How does a binder grip a surface that is greasy and charged at once? The site here, on a sensor histidine kinase from Clostridiaceae, is built from strands and their connecting loops, with isoleucine and valine side chains lying among acidic and basic ones. A partner has to cover the nonpolar parts while accommodating the polar groups beside them.

The target sequence: MNIWKKRSVIKLDILGEKDEYLSIIKRRSNGLYKLVEVFYDLSKLEANEYKFNMEKIDINKEVREHILLFYNDFENKNINVEINLLNEEVFVEADKTALERVFTNLFQNTIKYSRGEFKISLEKTKHNVKIILINSIDELTEREVENLFDRFYMKDKTRSTSSSELGLTITKLLIEKMNGKIRAEIINGVLIFTIDYPILIV

The starting binder, a nanobody (VHH): QVQLVESGGGLVQPGGSLRLSCAASRSLSDFLIVGWYRQAPGKERESVASHVSGLRARYADSVKGRFTISRDNAKNTVYLQMNSLKPEDTAVYYCTTFERSERKQSWGQGTQVTVSS

The predicted pose of the binder on its target:
């Protein structure tokens, strides 16, 4: 249950004829609350005050489960999804909530920007797992890709800010604070996100 | 080093067809992405087509439905079939690859395509 939706609904859900106004106020309040929450989390991450509950996580399972959570969203957008996961458990040390947030932000980016092709794969090296997200796209320059993780950078020149646009900045900070790396590349109209994450040894 | 050699360019009349070939010095399985760019005189280089293994091919809107990218793994060759050619398709066409492991992009020398009466 979303705690901010519950906070905004409790006191205003009294009169039937005001339901339309309450619905509008709730939607706008929820949007503003989300944006404030994103900025607050950014501040905590930059100040090194974000508290991580690090535990042993099967990253292969987590990615699979998160793809399932987004299955209907991908289908509704007619996004063809190719999934290449590992045939084995791969354990990392991570905060589960933080990982879920990372994948949610990346999948929301796919839903917003993909031209209908999305591939997610996991590859294992001796010490790391690579999580590779590939989107067909249009309308991003190499300079725009280089700035995807900048907290003040806007893809759209209209200079609008939304929680989804700041999500990549938070994603980068979360991954880095958990000792991983994330980068973005654009090659021939294809946007590639690569997460390199240490494997929990042995 | 990956070497890419394009061929099949030339002069063709509007409405005609050409097939460009790109022979790679290594197995096509080494590449995450294979594709084609073009550069017309006085214009910036633009992506024409690309293929990521396991996905459907991507095409620029200006060539969609007319161009088809394909592979011959036995010959380590990538193709661009170009049909219903227009004067606007006149450009130098470059084959490109992006290596899976090394994350390195390689380019061919280009082949000229001229669509003219």
């Amino acid at each position: 249950m979303n705690i901010w939706k519950k906070r905004s609904v409790i006191k205003l859900d009294i009169l039937g004829e005001k339901d339309e106004y309450l619905s509008i106020i709730k939607r706008r309040s929820n949007g503003l609350y989300k944006l404030v929450e994103v900025f607050y989390d950014l501040s905590k991450l930059e100040a090194n005050e974000y508290k991580f509950n690090m535990e042993k996580i099967d990253i292969n399972k987590e990615v699979r489960e998160h793809i399932l959570l987004f299955y209907n969203d991908f289908e509704n957008k007619n996004i063809n999804v190719e999934i290449n996961l590992l045939n084995e458990e791969v354990f990392v040390e991570a905060d589960k909530t933080a990982l879920e947030r990372v994948f949610t932000n990346l999948f929301q980016n796919t839903i917003k920007y993909s031209r209908g092709e999305f591939k997610i794969s996991l590859e294992k090296t001796k010490h790391n797992v690579k999580i590779i997200l590939i989107n067909s796209i249009d309308e991003l320059t190499e300079r725009e890709v280089e700035n995807l993780f900048d907290r003040f950078y806007m893809k759209d020149k209209t200079r609008s800010t939304s929680s989804s646009e700041l999500g990549l900045t938070i994603t980068k900070l979360l991954i880095e604070k958990m000792n991983g790396k994330i980068r973005a590349e654009i090659i021939n109209g294809v946007l590639i996100f690569t997460i390199d994450y240490p494997i929990l040894i042995v | 080093q990956v070497q890419l050699v394009e061929s099949g360019g030339g002069l063709v009349q509007p409405g005609g067809s050409l097939r460009l070939s790109c022979a790679a010095s290594r197995s096509l399985s080494d590449f995450l992405i294979v594709g084609w760019y073009r550069q017309a005189p006085g214009k910036e280089r633009e992506s024409v087509a690309s293929h990521v293994s396991g996905l459907r091919a991507r095409y620029a809107d200006s060539v969609k439905g007319r161009f088809t990218i394909s592979r011959d793994n036995a010959k380590n060759t990538v193709y661009l079939q170009m049909n219903s050619l227009k004067p606007e398709d006149t450009a130098v066409y470059y084959c490109t690859t992006f290596e899976r492991s090394e994350r390195k992009q390689s380019w061919g020398q280009g082949t000229q395509v001229t669509v003219s009466s």

Residues are numbered sequentially along each chain, not by an antibody scheme. All structures and binding changes described here are a computational model's predictions, not observations.

At the start, the binder's CDR loops cover the target's I134, I187, V190 and I192, while framework residues Y37, S47 and A49 hydrogen-bond to the target's N188. Each step edits the binder and is compared with the best design so far.

Step 1 is G54→N in CDR2, where the glycine only grazes the target's E82. The edit would impair predicted recognition of the target. True?

Prediction: True, and severely. The model finds no reliable pose. Glycine takes little room and allows unusual backbone angles, so asparagine may crowd or reshape the loop.

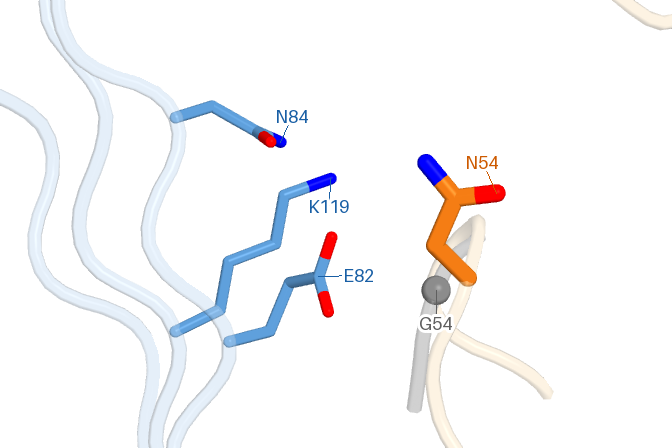
G54→N near the target's E82, N84 and K119, with the old side chain gray, the new one orange and target residues blue. In every panel, a dashed line is a polar contact in that particular model; the description keeps to bonds found in a majority of the models.

Step 2 is R56→T + Q105→A. R56, in CDR2, lies against the target's E117, forming a salt bridge and a backbone hydrogen bond. Q105, in CDR3, rests on the target's I187. Judge this variant: does modelled binding drop?

Prediction: Yes, it drops steeply, leaving no trustworthy pose. Threonine cannot form the salt bridge and alanine offers less surface, but the blame cannot be divided between them.

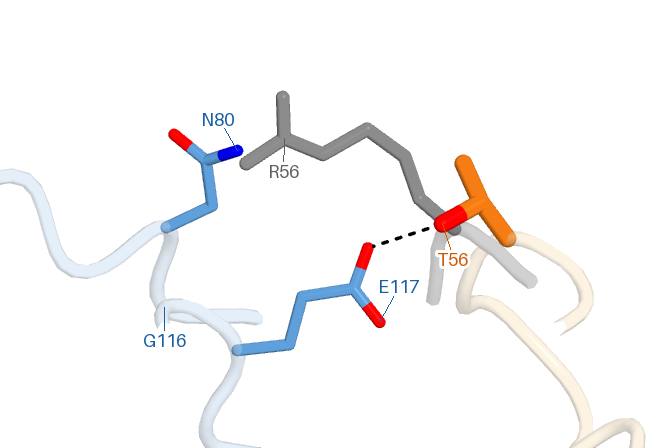
R56→T with the target's N80, G116 and E117.

Step 3 is R103→E in CDR3. The arginine pairs with the target's E185 and hydrogen-bonds to T194, but sits near the target's like-charged R183. Does reversing the charge help or hurt in the model?

Prediction: It helps, and the edit is carried forward. E103 forms salt bridges with the target's K130 and R183. These attractions apparently outweigh its closeness to E185 and the loss of the hydrogen bond from the binder's A49 to N188.

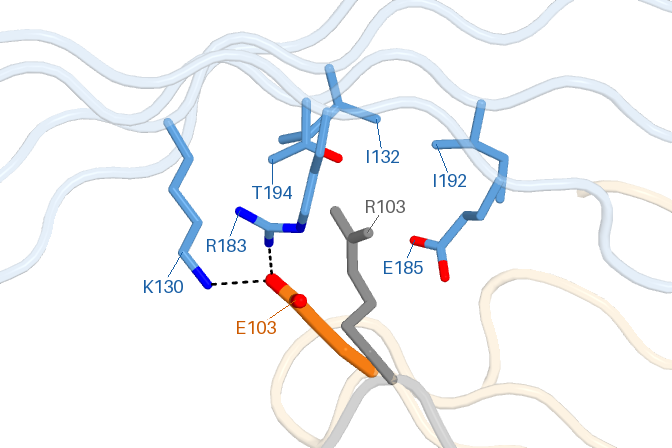
R103→E among the target's K130, R183, E185 and T194.

Step 4 is E103→L, replacing the glutamate that pairs with the target's K130 and R183. Is this variant expected to be a poorer binder than the best design so far?

Prediction: Yes, a much poorer one, with no dependable pose. Leucine is about as large as glutamate but uncharged, which probably leaves those basic side chains without a partner.

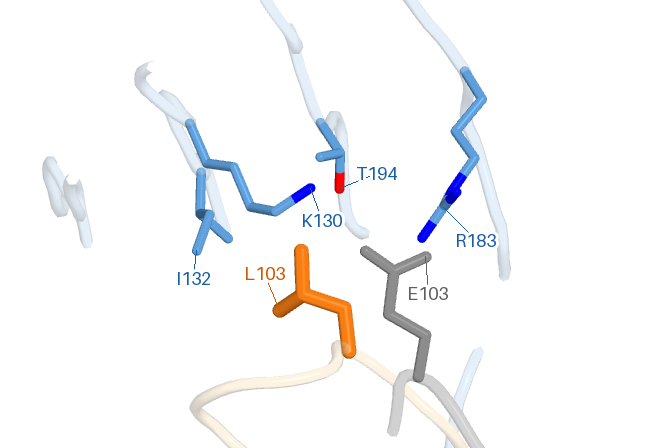
E103→L with the target's K130, I132, R183 and T194.

Step 5 is L32→W + R56→L. L32, in CDR1, touches the target's K119 and I134, while R56 holds the salt bridge to E117. The pair would impair predicted recognition. True?

Prediction: True, badly so, and the model cannot place the binder with confidence. Tryptophan may be too bulky, and leucine gives up the charge pair. Either or both could be responsible.

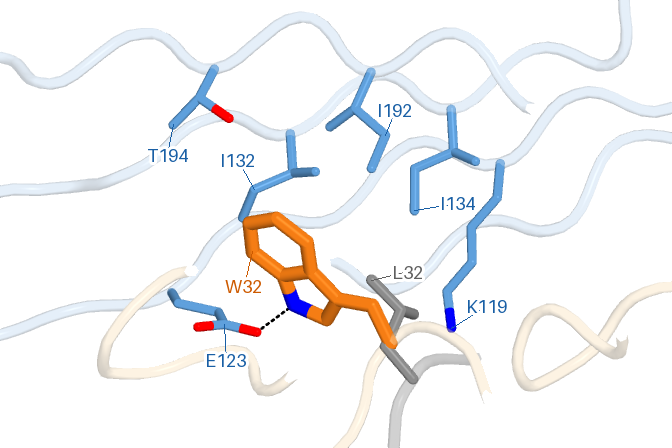
L32→W near the target's K119, I132, I134 and I192.

Step 6 is E103→S, putting a small polar residue in place of the acid that bridges to the target's K130 and R183. Judge the variant: does computed binding drop?

Prediction: Yes, sharply. S103 hydrogen-bonds to R183, but the salt bridges are gone, as are hydrogen bonds from the binder's S47 to N188 and from the R56 backbone to E117. Taken with the leucine and arginine results, this suggests that the position favors negative charge, and that polarity alone is not enough.

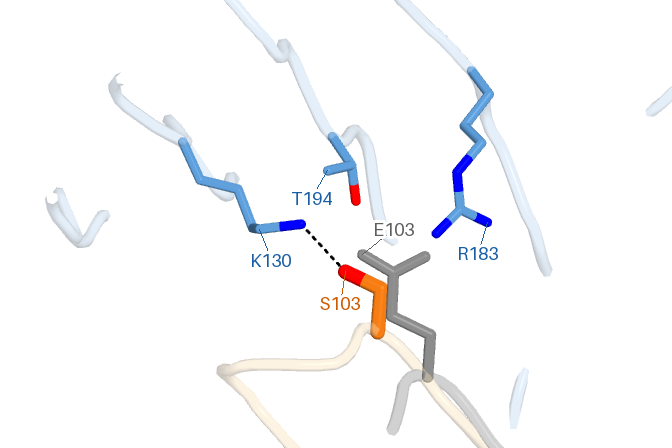
E103→S with the target's K130, R183 and T194.

Step 7 is R100→H in CDR3. The arginine lies on the target's I132 and hydrogen-bonds to T194, close to the positive K130 and R183. Does the edit help or hurt predicted binding?

Prediction: It helps, and H100 joins E103 in the best design so far. Histidine keeps the I132 contact and the hydrogen bond, and also settles against T194. Being mostly neutral, it likely relieves repulsion from the basic patch.

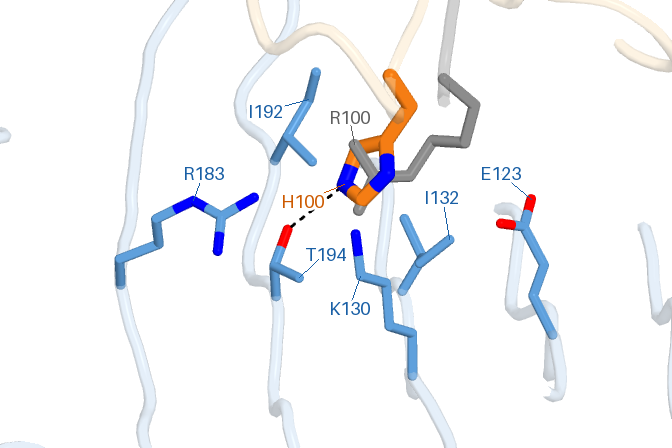
R100→H beside the target's K130, I132, R183 and T194.

Step 8 is V52→W in CDR2, where the valine nestles against the target's I134 and V190. Is the variant expected to be a poorer binder than the best design so far?

Prediction: Yes, far poorer, and no convincing pose emerges. Both side chains are hydrophobic, so shape is the likely problem: a space that suits valine may not admit an indole ring.

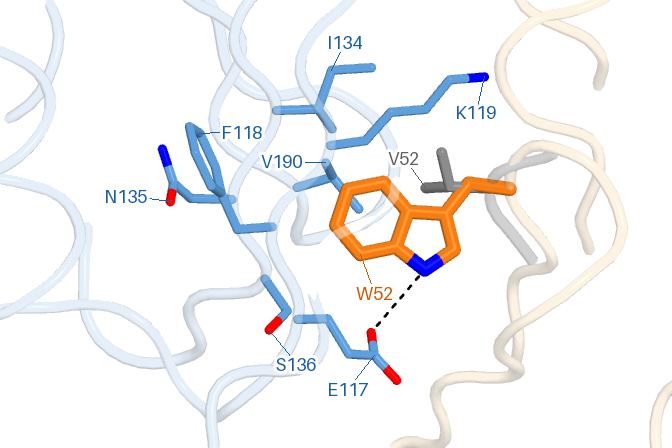
V52→W near the target's K119, I134, S136 and V190.

Step 9 is H100→W. The histidine contacts the target's I132 and T194, hydrogen-bonding to the latter. This edit would impair modelled recognition. True?

Prediction: True, recognition would plainly suffer. W100 lies against the target's E123, K130 and I132 but loses T194. The wider ring seemingly does not repay the lost hydrogen bond. Of the three residues seen here, only histidine makes that bond without bringing a full positive charge.

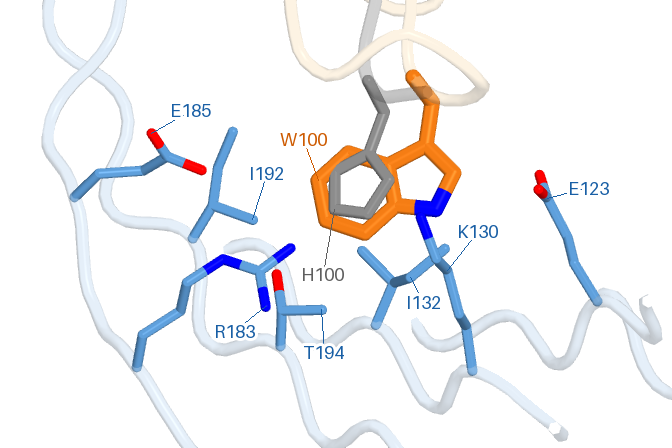
H100→W with the target's E123, K130, I132 and T194.

Step 10 is I33→V in CDR1, trimming a side chain that touches the target's I187 and V190. Judge the variant: does predicted binding drop?

Prediction: No, it holds about steady, and the edit is not kept at this step. V33 retains I187 and lets go of V190, while the binder's L32 gains contact with I192 and F98 with E185. These small shifts may cancel out.

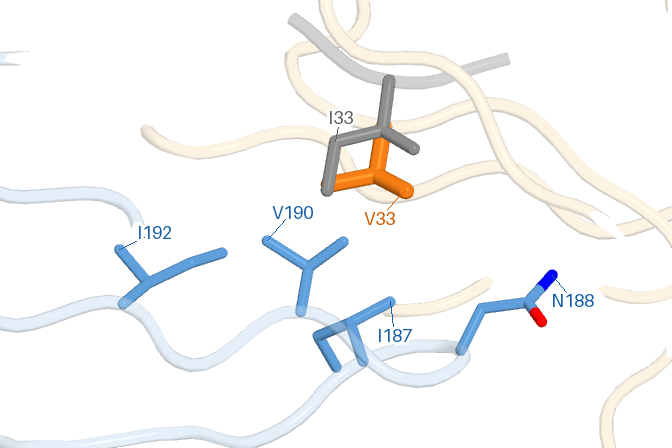
I33→V near the target's I187, V190 and I192.

Step 11 is I33→T + V52→F. Both original residues touch the target's V190, with I33 also on I187 and V52 on I134. Does the pair help or hurt in the model?

Prediction: It hurts greatly, and no pose is reliable. Threonine brings a hydroxyl to a nonpolar patch, and phenylalanine may crowd position 52, as tryptophan seemed to. Neither edit is tested alone, so the cause stays open.

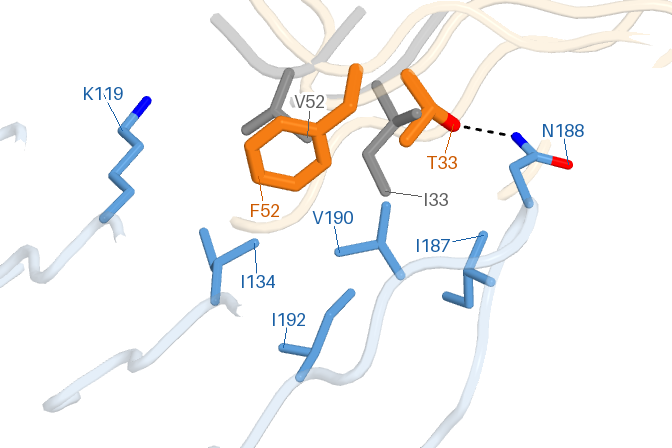
V52→F + I33→T with the target's I134, I187, V190 and I192.

Step 12 is I33→V + F98→Y. I33 contacts the target's I187 and V190, and F98, in CDR3, covers I187 and I192. Is this variant expected to be a poorer binder than the best design so far?

Prediction: No, it is a better one, and both edits are carried forward. V33 stays on I187. Y98 keeps the ring's nonpolar contacts and adds a hydrogen bond to the target's E185. Since I33→V alone changed little, tyrosine probably supplies the gain, by matching a spot where nonpolar surface meets an acid.

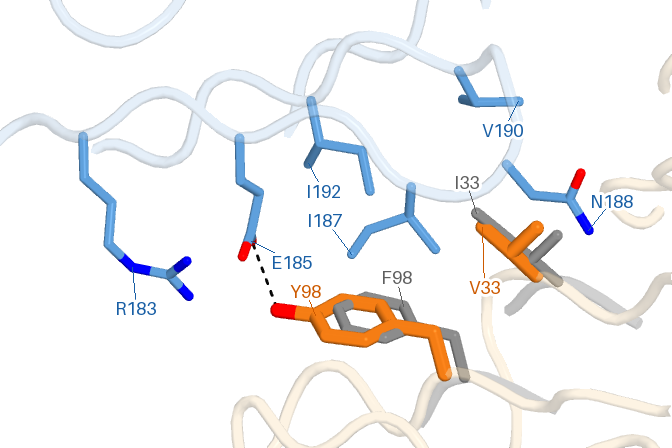
F98→Y + I33→V with the target's E185, I187, V190 and I192.

Step 13 is G54→S, at the glycine that now just brushes the target's N80 and E82. The edit would impair predicted recognition. True?

Prediction: True, recognition would be impaired. S54 gains a hydrogen bond to E82, but the binder's neighboring S53 loses its backbone hydrogen bond to K119. As with asparagine, adding a side chain may disturb a loop shape that depends on glycine.

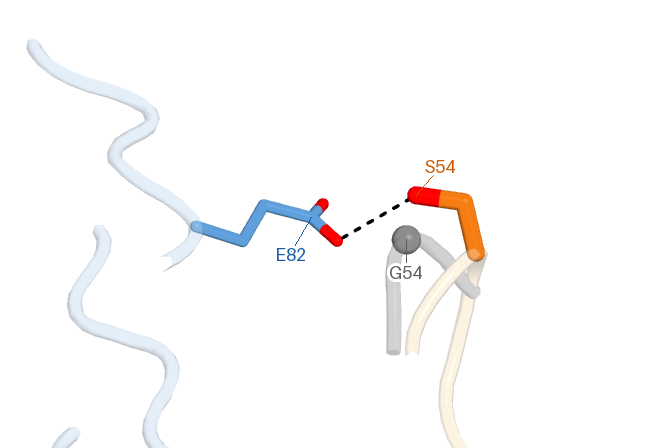
G54→S next to the target's E82.

Step 14 is R56→W, replacing the arginine that has a salt bridge and a backbone hydrogen bond to the target's E117. Judge the variant: does computed binding drop?

Prediction: Yes, it drops. W56 spreads over the target's E117, I134 and S136 but makes neither polar link, and the binder's L55 moves from E117 to E82. Broader packing appears a poor substitute for charge pairing, which also fits the earlier double edits that removed R56.

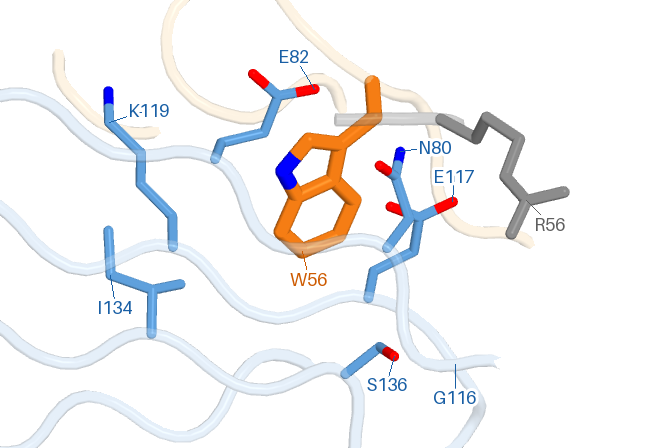
R56→W with the target's E82, E117, I134 and S136.

Step 15 is R58→N in CDR2. The arginine hydrogen-bonds to the backbone of the target's N188 and leans on G189. Does the edit help or hurt modelled binding?

Prediction: Neither, so R58 stays. N58 hydrogen-bonds to the G189 backbone instead, and the backbone of the binder's W36 gains a hydrogen bond to N188. A polar contact with this loop may matter more than charge or length.

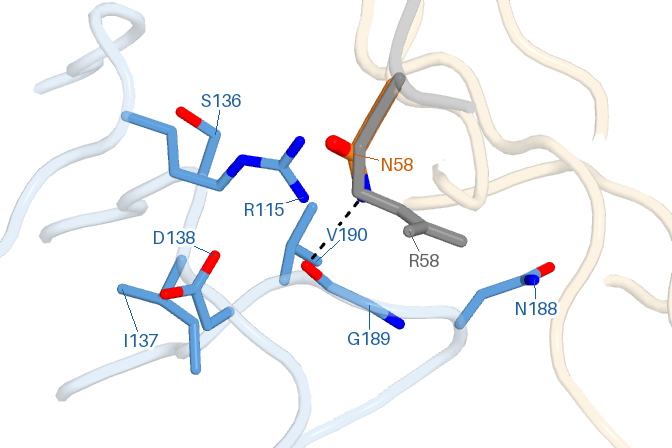
R58→N by the target's S136, N188, G189 and V190.

Step 16 is L55→K in CDR2, where the leucine lies across the target's E117 and K119. Is the variant expected to be a poorer binder than the best design so far?

Prediction: Yes, much poorer. K55 forms a salt bridge with the target's E82 but leaves its old neighbors. The binder's V52 loses I134, and the backbone hydrogen bonds from S53 to K119 and from R56 to E117 disappear. The new charge pair seems to come at the cost of the whole loop's seating.

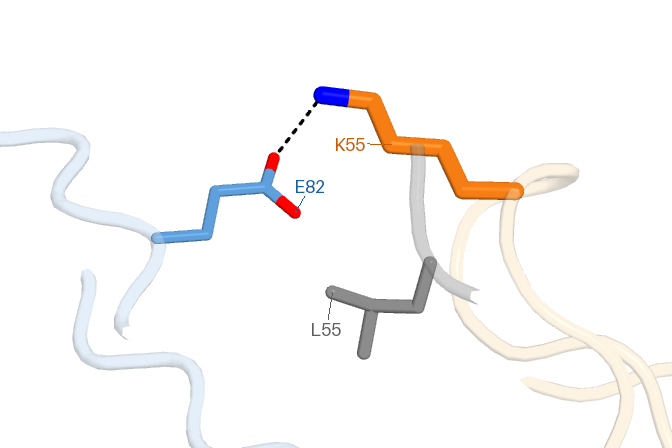
L55→K with the target's E82, the old binder laid onto the new pose.

The best design overall comes from step 12 and carries I33→V + F98→Y + R100→H + R103→E. It is predicted to bind far better than the starting design, with a confidently modelled interface.

Its sequence: QVQLVESGGGLVQPGGSLRLSCAASRSLSDFLVVGWYRQAPGKERESVASHVSGLRARYADSVKGRFTISRDNAKNTVYLQMNSLKPEDTAVYYCTTYEHSEEKQSWGQGTQVTVSS

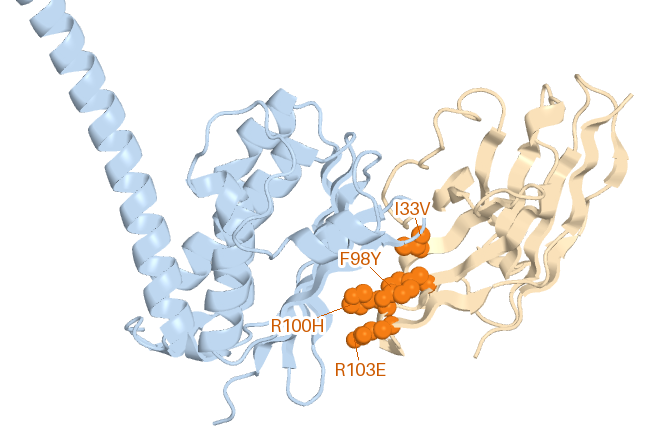
The whole final complex, with the target pale blue, the binder pale orange and side chains that differ from the start as orange spheres.

What does this target want from a binder? In CDR3, the predictions favor an acid at 103 facing the target's R183, a compact, largely neutral hydrogen-bonding residue at 100 against I132 and T194, and tyrosine at 98 to cover I187 and I192 while reaching E185.

Over the hydrophobic center, they favor modest aliphatic side chains: valine at 52 on the target's I134 and V190, and valine or isoleucine at 33 on I187, with L32 alongside. In the rest of CDR2, they favor glycine at 54, leucine at 55 and arginine at 56, which preserve the salt bridge to E117 and the backbone hydrogen bonds to E117 and K119. Position 58 accepts arginine or asparagine. The framework also holds the target's N188 through Y37, S47 and A49, though no step edits these residues.

The predictions argue against positive charge near the target's K130 and R183, leucine or serine at 103, tryptophan at 52, 56 or 100, and new contacts to E82 that cost CDR2 its backbone hydrogen bonds.